# Editing a nanobody against an antitoxin protein

The target is the antitoxin Xre/MbcA/ParS-like toxin-binding domain-containing protein from Phyllobacteriaceae.

Target sequence: MTVRAETAVINSLKSSGFTLPEITRLVVSKRSLERRQQNREPLSATESDRALRLSRIHDHAVRVFGSAEKANRWLRKPSRALDGVVPLDLLASETGAHIVDSELHAIDHGMFA

Starting nanobody (VHH), numbered sequentially rather than by an antibody scheme: QVQLVESGGGLVQAGASLRLSCAASGSTSIKRVLNMGWYRQAPGKQRELVAAINNSDGYTNYADSVKGRFTISRDRAKNMVYLQMNSLKPEDTAVYYCNFATIAGGRLSESWGQGTQVTVSS

A model of the two together, with the target as the first chain:
């Protein structure tokens, strides 16, 4: 059962380096976020899953690249391994997130091989 | 165009096992498939990821609710993906969908099967 996260999780994502436009594109629409904050409502189960997805992928990227700055740069640059797609744009879906997660795994293995 | 056909669903009692299979057919090169996975959708709920596997290196991810009970695998030669479901619970009741994903034209492109029903009675 999915836990519904408080809207305060949005501040945690901003601290990780996600901008509000990125968050409203990937996690919760601007209108929904404003309504939930106004009504002191938690994010929906779906929105909470999306927030956790971003957090998980960011943590993985930081482990692979060694710093938040490098991780944030990689997430926003077109990737040759992903046929020129920006990794951040794939985080709009679970399938896309797994593709990004797999690429981070592959980079991590090449770093040690 | 890739066509996906799921099989292996059914009605079982809690604690039982099922193995789902997904066959890919059509003219699309399997080399371009980056990801294969299983999703499920229970009545009144959104479709959720159950398990995914990277086609190239076999790297897997699982939903927390199925970790330790479900195993995804693939057979690249046969263009097959499988989901072994052990220790089934009534909460696992859903239509299970196979998904193949690639990147084409700078965009994520997904193919979906028609679904197979899994029902777990208490």

Every structure and binding outcome here is a computed prediction, not a measurement.

## 1. L108W

The binder's L108, in CDR3, rests against target T95. Would L108W tighten or loosen the grip on the target?

Prediction: Loosen it greatly. The nanobody finds no reliable placement, perhaps because the bulky tryptophan lacks room in this interface. The starting sequence remains the baseline, the best design so far, on which each new design is built.

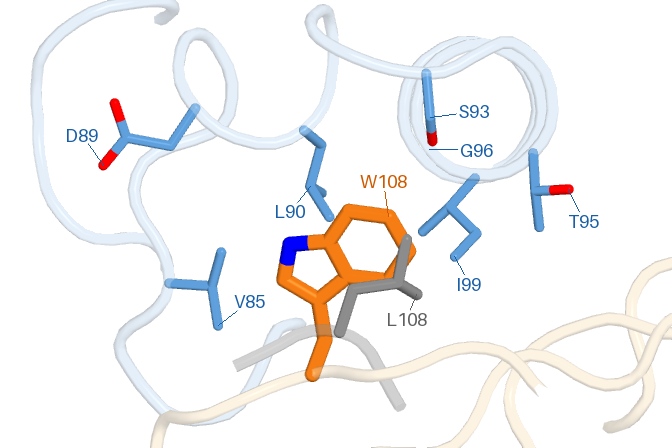
L108W near target V85, D89, L90 and T95, with the old side chain gray, the new one orange and target residues blue. Each close-up shows one of several predicted models, with close polar atoms joined by dashes; the text counts only contacts that most of the models share.

## 2. D57N/L108W

In the binder, D57 of CDR2 grazes target H105, while L108 meets target T95. What is the call on D57N/L108W: keep, cut or indifferent?

Prediction: Cut; binding worsens. The placement is again uncertain. The loss is smaller than with L108W alone, which hints that a neutral amide at position 57 offsets some of the cost.

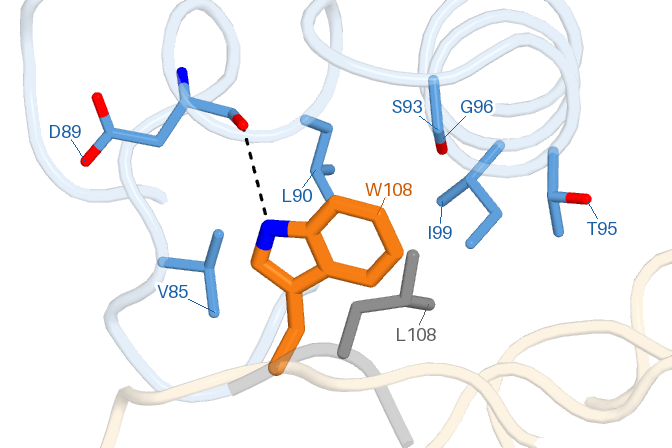
The L108W edit, with target V85, D89, L90 and T95.

## 3. K31I

The binder's K31, in CDR1, has no lasting contact with the target. What happens to binding with K31I?

Prediction: Binding decreases. Isoleucine makes no lasting contact either, so the contacts do not explain the cost of trading this charged side chain for a hydrophobic one.

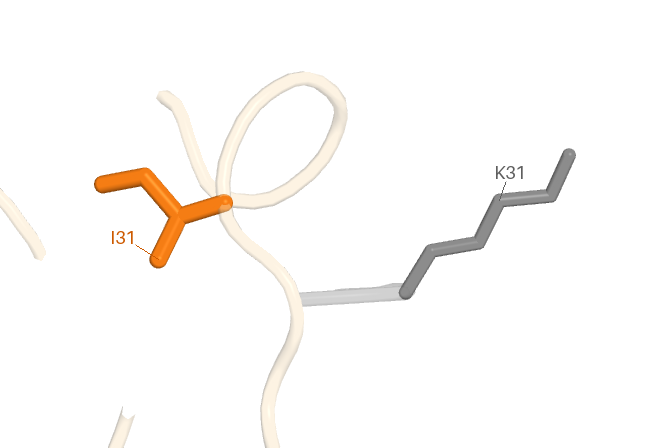
K31I, with the old binder laid onto the new pose and no target residue close enough to draw.

## 4. N99L

N99, at the base of the binder's CDR3, lightly touches target T95. Would N99L tighten or loosen the hold?

Prediction: Loosen it. No dependable binding arrangement emerges. Leucine is close to asparagine in size but has no hydrogen-bonding group on its side chain, which may make it a poor neighbor for the threonine hydroxyl.

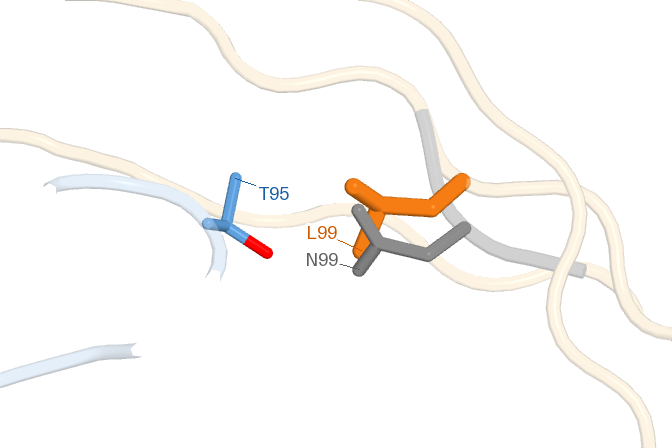
N99L beside target T95.

## 5. L108I

The binder's L108 lies against target T95, and L108I swaps it for its isomer. Keep, cut or indifferent?

Prediction: Cut; binding worsens sharply. The model cannot settle on how the two proteins meet. Isoleucine is similarly hydrophobic but branches nearer the backbone, suggesting that side-chain shape matters at this position.

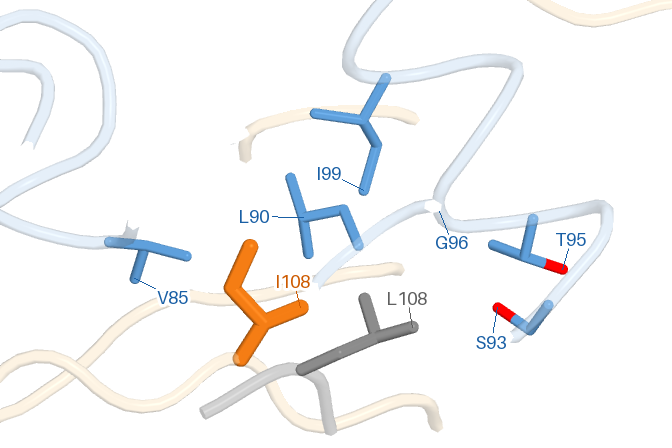
L108I among target V85, L90, S93 and T95.

## 6. T60Y

T60, in the binder's CDR2, only brushes target H98. What does T60Y do to binding?

Prediction: Binding decreases greatly. With no trustworthy pose, the cause is open. A large aromatic ring in place of the small threonine might disturb the binder's neighboring Y59 and N61, both of which contact target H98.

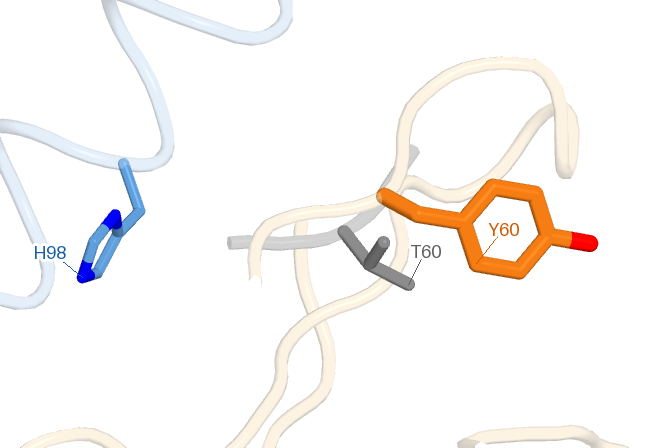
T60Y beside target H98.

## 7. Y59S

The binder's Y59, in CDR2, lies along a target helix, covering H98, D101, S102 and H105 and hydrogen-bonding to D101. Would Y59S tighten or loosen the grip?

Prediction: Loosen it greatly. The nanobody no longer docks convincingly. Serine retains a hydroxyl, but it probably has neither the reach nor the broad surface to span successive turns of the helix.

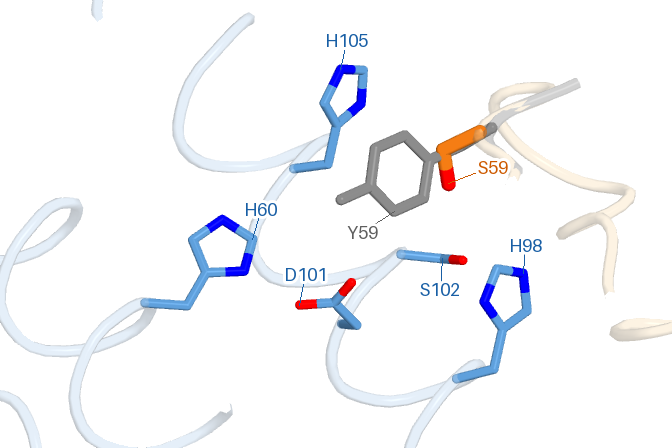
Y59S laid onto the earlier design's pose, with target H98, D101, S102 and H105.

## 8. L34K

L34, in the binder's CDR1, makes a hydrophobic contact with target I99. How should L34K be called: keep, cut or indifferent?

Prediction: Indifferent; binding is about flat. The lysine still leans on target I99 and adds a hydrogen bond to the backbone of target A81, while binder I103 also reaches I99. Lysine's carbon chain plausibly stands in for leucine, and the cost of drawing its charge away from water may cancel the new bond. The baseline keeps L34.

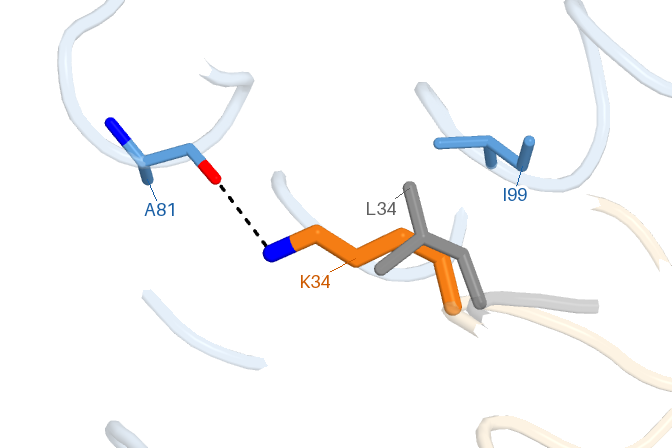
L34K with target A81 and I99.

## 9. Y59R

The ring of binder Y59 meets target H98, D101, S102 and H105. What happens to binding when Y59R is introduced?

Prediction: Binding decreases. Arginine forms a salt bridge with target E103, hydrogen-bonds to the backbone of S102 and touches A106, but the nanobody shifts. Binder Y39 and L49 now meet target H98, and binder E110 bonds to target S93. Meanwhile, binder N35 lets go of H98, and Y39 loses its bond to the backbone of target T95. The new contacts apparently do not repay the loss of the ring and the original fit.

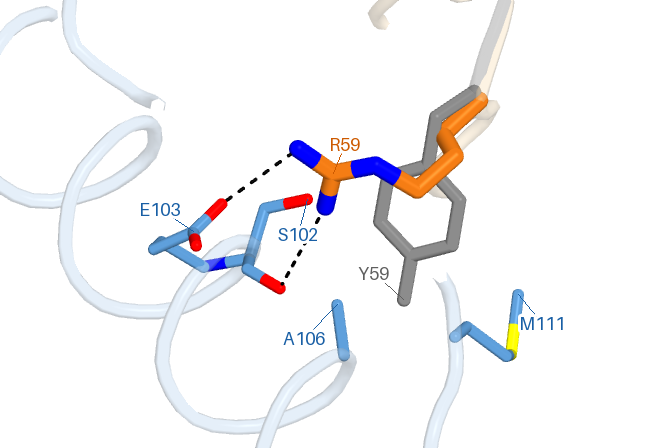
Y59R with target S102, E103 and A106, the old binder laid onto the new pose.

## 10. N99H

The binder's N99 sits just within reach of target T95. Does N99H tighten or loosen the hold?

Prediction: It loosens it greatly, leaving no well-defined complex. Histidine can form hydrogen bonds, yet it fares worse than leucine, so polarity alone seems insufficient. The position may need a side chain that is both compact and polar.

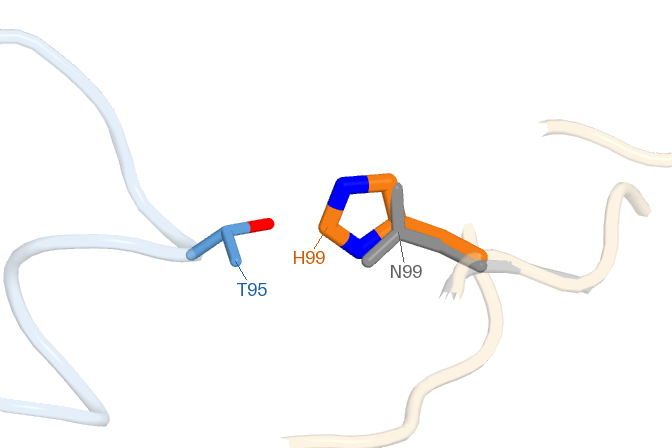
N99H laid onto the earlier design's pose, beside target T95.

## 11. Y59R/G106T

Binder Y59 covers the target helix from H98 to H105, and G106 in CDR3 skims target V85. Keep, cut or indifferent on Y59R/G106T?

Prediction: Cut; binding worsens. The nanobody shifts again, with the arginine forming a salt bridge to target E103 and resting on A106 and M111. The threonine only grazes target V85 and D89. Binder N35 and Y39 lose the same contacts as with Y59R alone, and G106T offers no evident rescue.

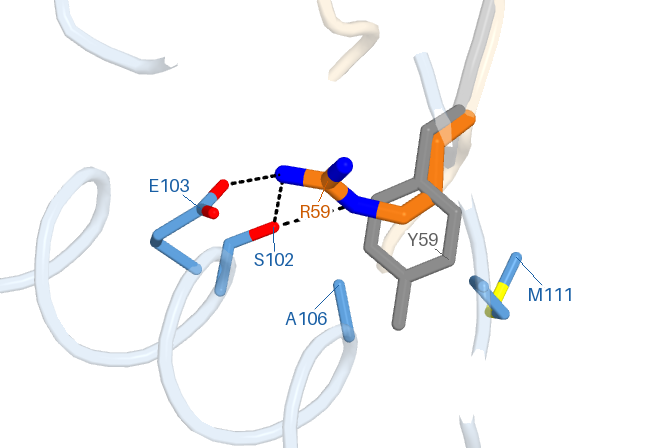
The Y59R edit near target E103, A106 and M111, the old binder laid onto the new pose.

## 12. D57G/A104Y

Binder D57 has a glancing contact with target H105, while A104 in CDR3 has no consistent partner. How does binding respond to D57G/A104Y?

Prediction: Binding decreases. Neither new residue engages the target steadily. Binder L49 gains contact with target H98 and binder N54 bonds to target S102, but the links from N35 to target H98 and from Y39 to the backbone of target T95 disappear. Glycine may make CDR2 more flexible, though the effects of the two edits cannot be separated.

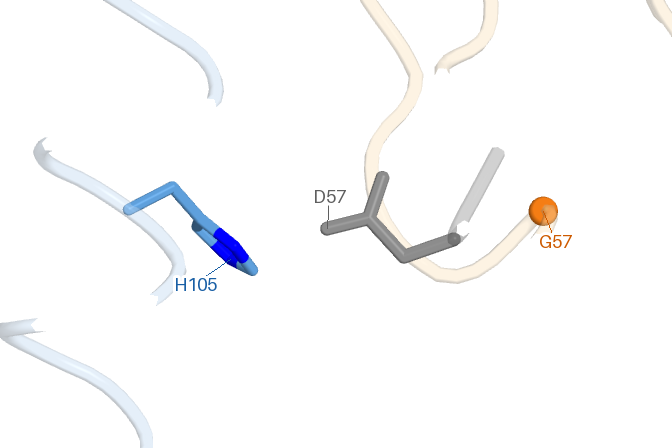
The D57G edit, with target H105.

## 13. N35G/N54D

The binder's N35, in CDR1, hydrogen-bonds to target H98 and presses against both H98 and I99. N54, in CDR2, rests on target S102. Would N35G/N54D tighten or loosen the grip?

Prediction: Tighten it, and this design becomes the baseline. The glycine only brushes target T95 and I99, while the aspartate stays against S102 and adds a hydrogen bond to it. Binder N99 and E110 gain hydrogen bonds to target T95 and S93, respectively. In exchange, binder Y59 and N61 lose their bonds to target D101, and N61 also loses its bond to H98.

A carboxylate is a good partner for a serine hydroxyl, and removing the side chain at position 35 may let the target helix settle differently. Neither edit can be credited alone.

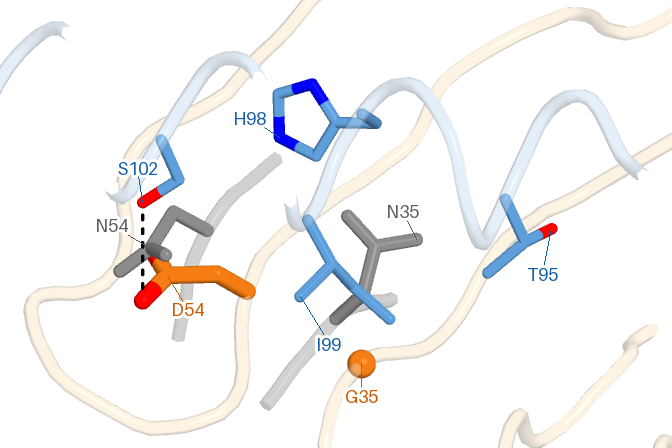
N35G/N54D with target T95, H98, I99 and S102.

## 14. L108F/E110Y

In the new baseline, binder L108 lies against target L90, and binder E110 hydrogen-bonds to target S93. What is the call on L108F/E110Y: keep, cut or indifferent?

Prediction: Cut; binding worsens severely. No credible docking remains. Two added rings may crowd this part of CDR3, or tyrosine may fail to replace the glutamate's hydrogen bond. Either edit, or both, could be responsible.

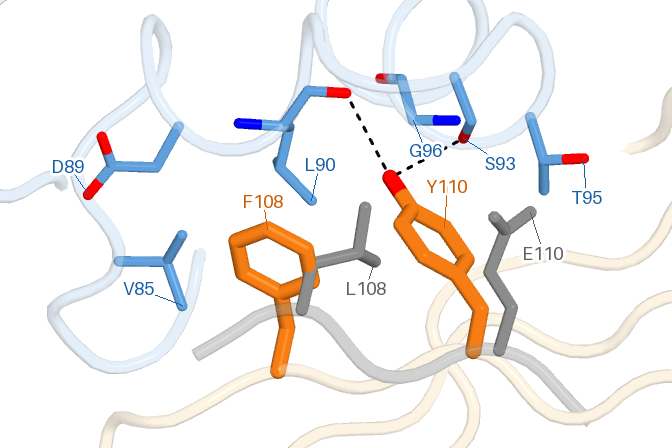
L108F/E110Y near target D89, L90, S93 and T95.

## 15. G35D/Y59H

Binder G35 lightly touches target T95 and I99. Binder Y59 lies across target H98, S102 and H105, with a hydrogen bond from its backbone to H98. What happens to binding with G35D/Y59H?

Prediction: Binding decreases steeply, and the nanobody's position becomes uncertain. Aspartate may force a charge against the target's hydrophobic I99, while histidine offers less surface than tyrosine. How the loss divides between them is unknown.

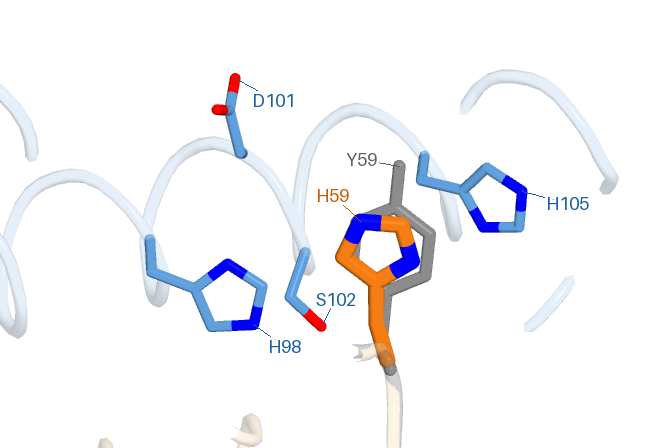
The Y59H edit laid onto the earlier design's pose, with target H98, D101, S102 and H105.

## 16. L108W

With N35G/N54D in place, the binder's L108 contacts target L90. Would L108W tighten or loosen the hold?

Prediction: Tighten it, so L108W joins the baseline. Tryptophan spreads over target V85, D89 and L90 and hydrogen-bonds to the backbone of D89. Its indole seems well suited here, offering a broad face to the hydrophobic side chains and an NH to a backbone carbonyl.

The same edit is strongly disfavored in design 1, where the leucine starts out against target T95. The likely difference is that N35G/N54D reseats the interface, bringing position 108 to a patch that can accommodate the indole.

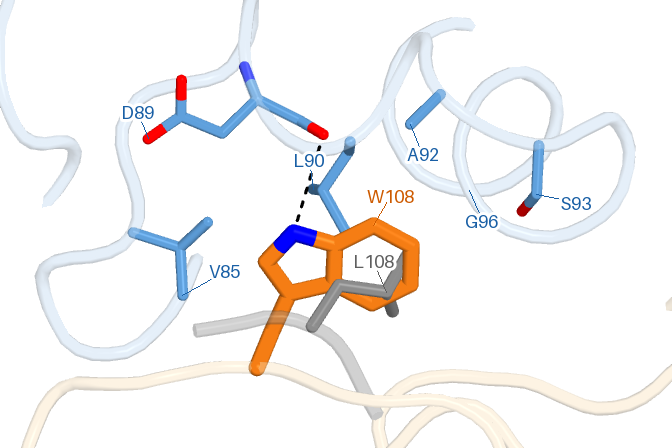
L108W with target V85, D89, L90 and S93.

## 17. D57N

The binder's D57 now just grazes target A106. Keep, cut or indifferent on D57N?

Prediction: Keep; binding improves, and the baseline takes up the edit. Asparagine hydrogen-bonds to target S102. Relative to design 16, binder D54 also gains contact with target I99 and recovers its hydrogen bond to S102. Removing one of two nearby negative charges may let both CDR2 side chains gather around the same serine.

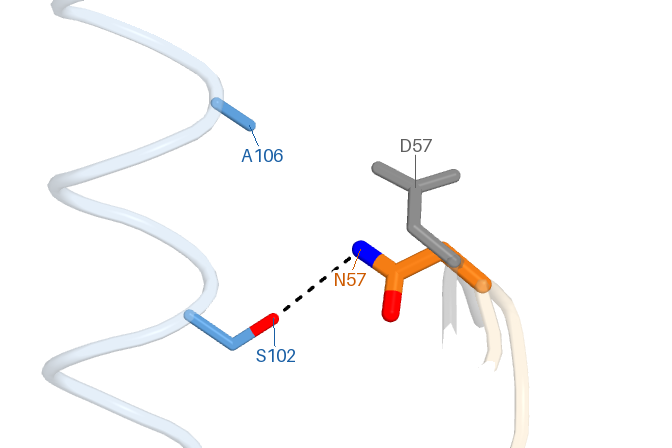
D57N with target S102 and A106.

## 18. G37R/D54S

G37, in the binder's CDR1, skims target T95. Binder D54 sits against target I99 and S102 and hydrogen-bonds to the serine. What does G37R/D54S do to binding?

Prediction: Binding decreases greatly, and the baseline is unchanged. The complex cannot be modelled with confidence. Arginine may be too large for the space beside target T95, and serine may be too short to maintain the aspartate's contacts, but neither edit is tested alone.

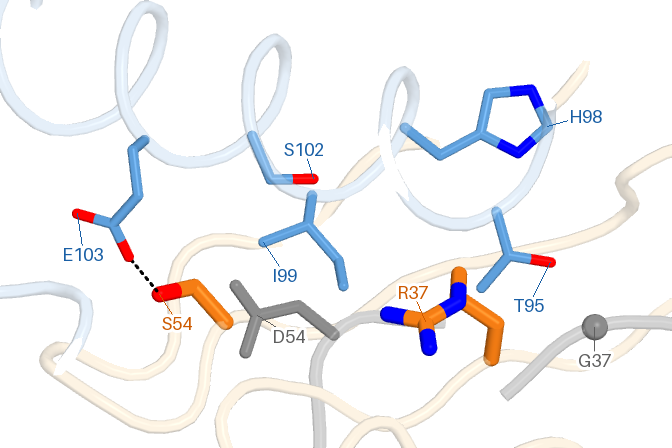
G37R/D54S near target T95, H98, I99 and S102.

## The final design

The best design overall is design 17, which carries N35G/N54D/D57N/L108W. It is predicted to bind far better than the starting nanobody, and its interface is modelled with confidence.

Final sequence: QVQLVESGGGLVQAGASLRLSCAASGSTSIKRVLGMGWYRQAPGKQRELVAAIDNSNGYTNYADSVKGRFTISRDRAKNMVYLQMNSLKPEDTAVYYCNFATIAGGRWSESWGQGTQVTVSS

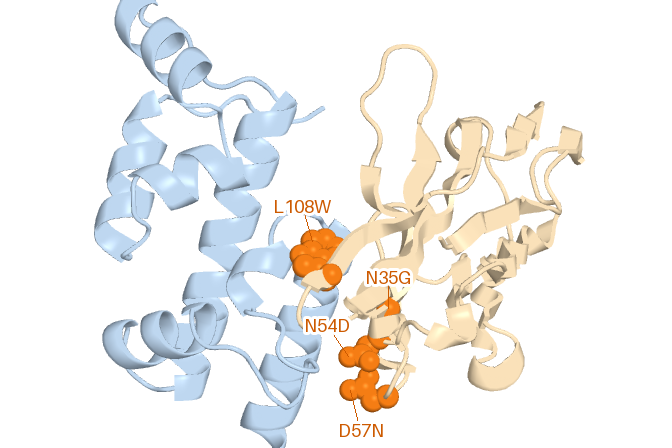
The whole final complex, with the target pale blue, the binder pale orange and the side chains that differ from the start as orange spheres.

## What this target wants from a binder

Along the target helix from E94 to H105, the predictions favor an aromatic surface flanked by compact polar groups. Binder Y59 covers target H98, S102 and H105, while D54 and N57 hydrogen-bond to target S102, and Y39 and N99 to target T95. Binder A52 and N61 rest on target H98, and L34 on target I99, where lysine serves about equally well. Glycine at binder position 35 is favored together with D54.

On the neighboring target patch of V85, D89 and L90, the predictions favor tryptophan at binder position 108, with N35G/N54D already present. Nearby, binder I103 contacts target D83 and V85, E110 bonds to target S93, and R32 forms a salt bridge with target D83. The binder's framework adds L49 against target E94 and hydrogen bonds from Q46 to target T46 and D49. None of these supporting positions is tested on its own.

The predictions argue against serine or arginine at binder position 59, leucine or histidine at 99, tyrosine at 60, and isoleucine at 31 or 108, all tried on the starting design. Charged replacements for G35 or G37, and the aromatic pair L108F/E110Y, are also disfavored, though that evidence comes only from paired edits. More broadly, the predictions favor overall fit above any single new bond, and an edit that costs on one baseline can pay on another.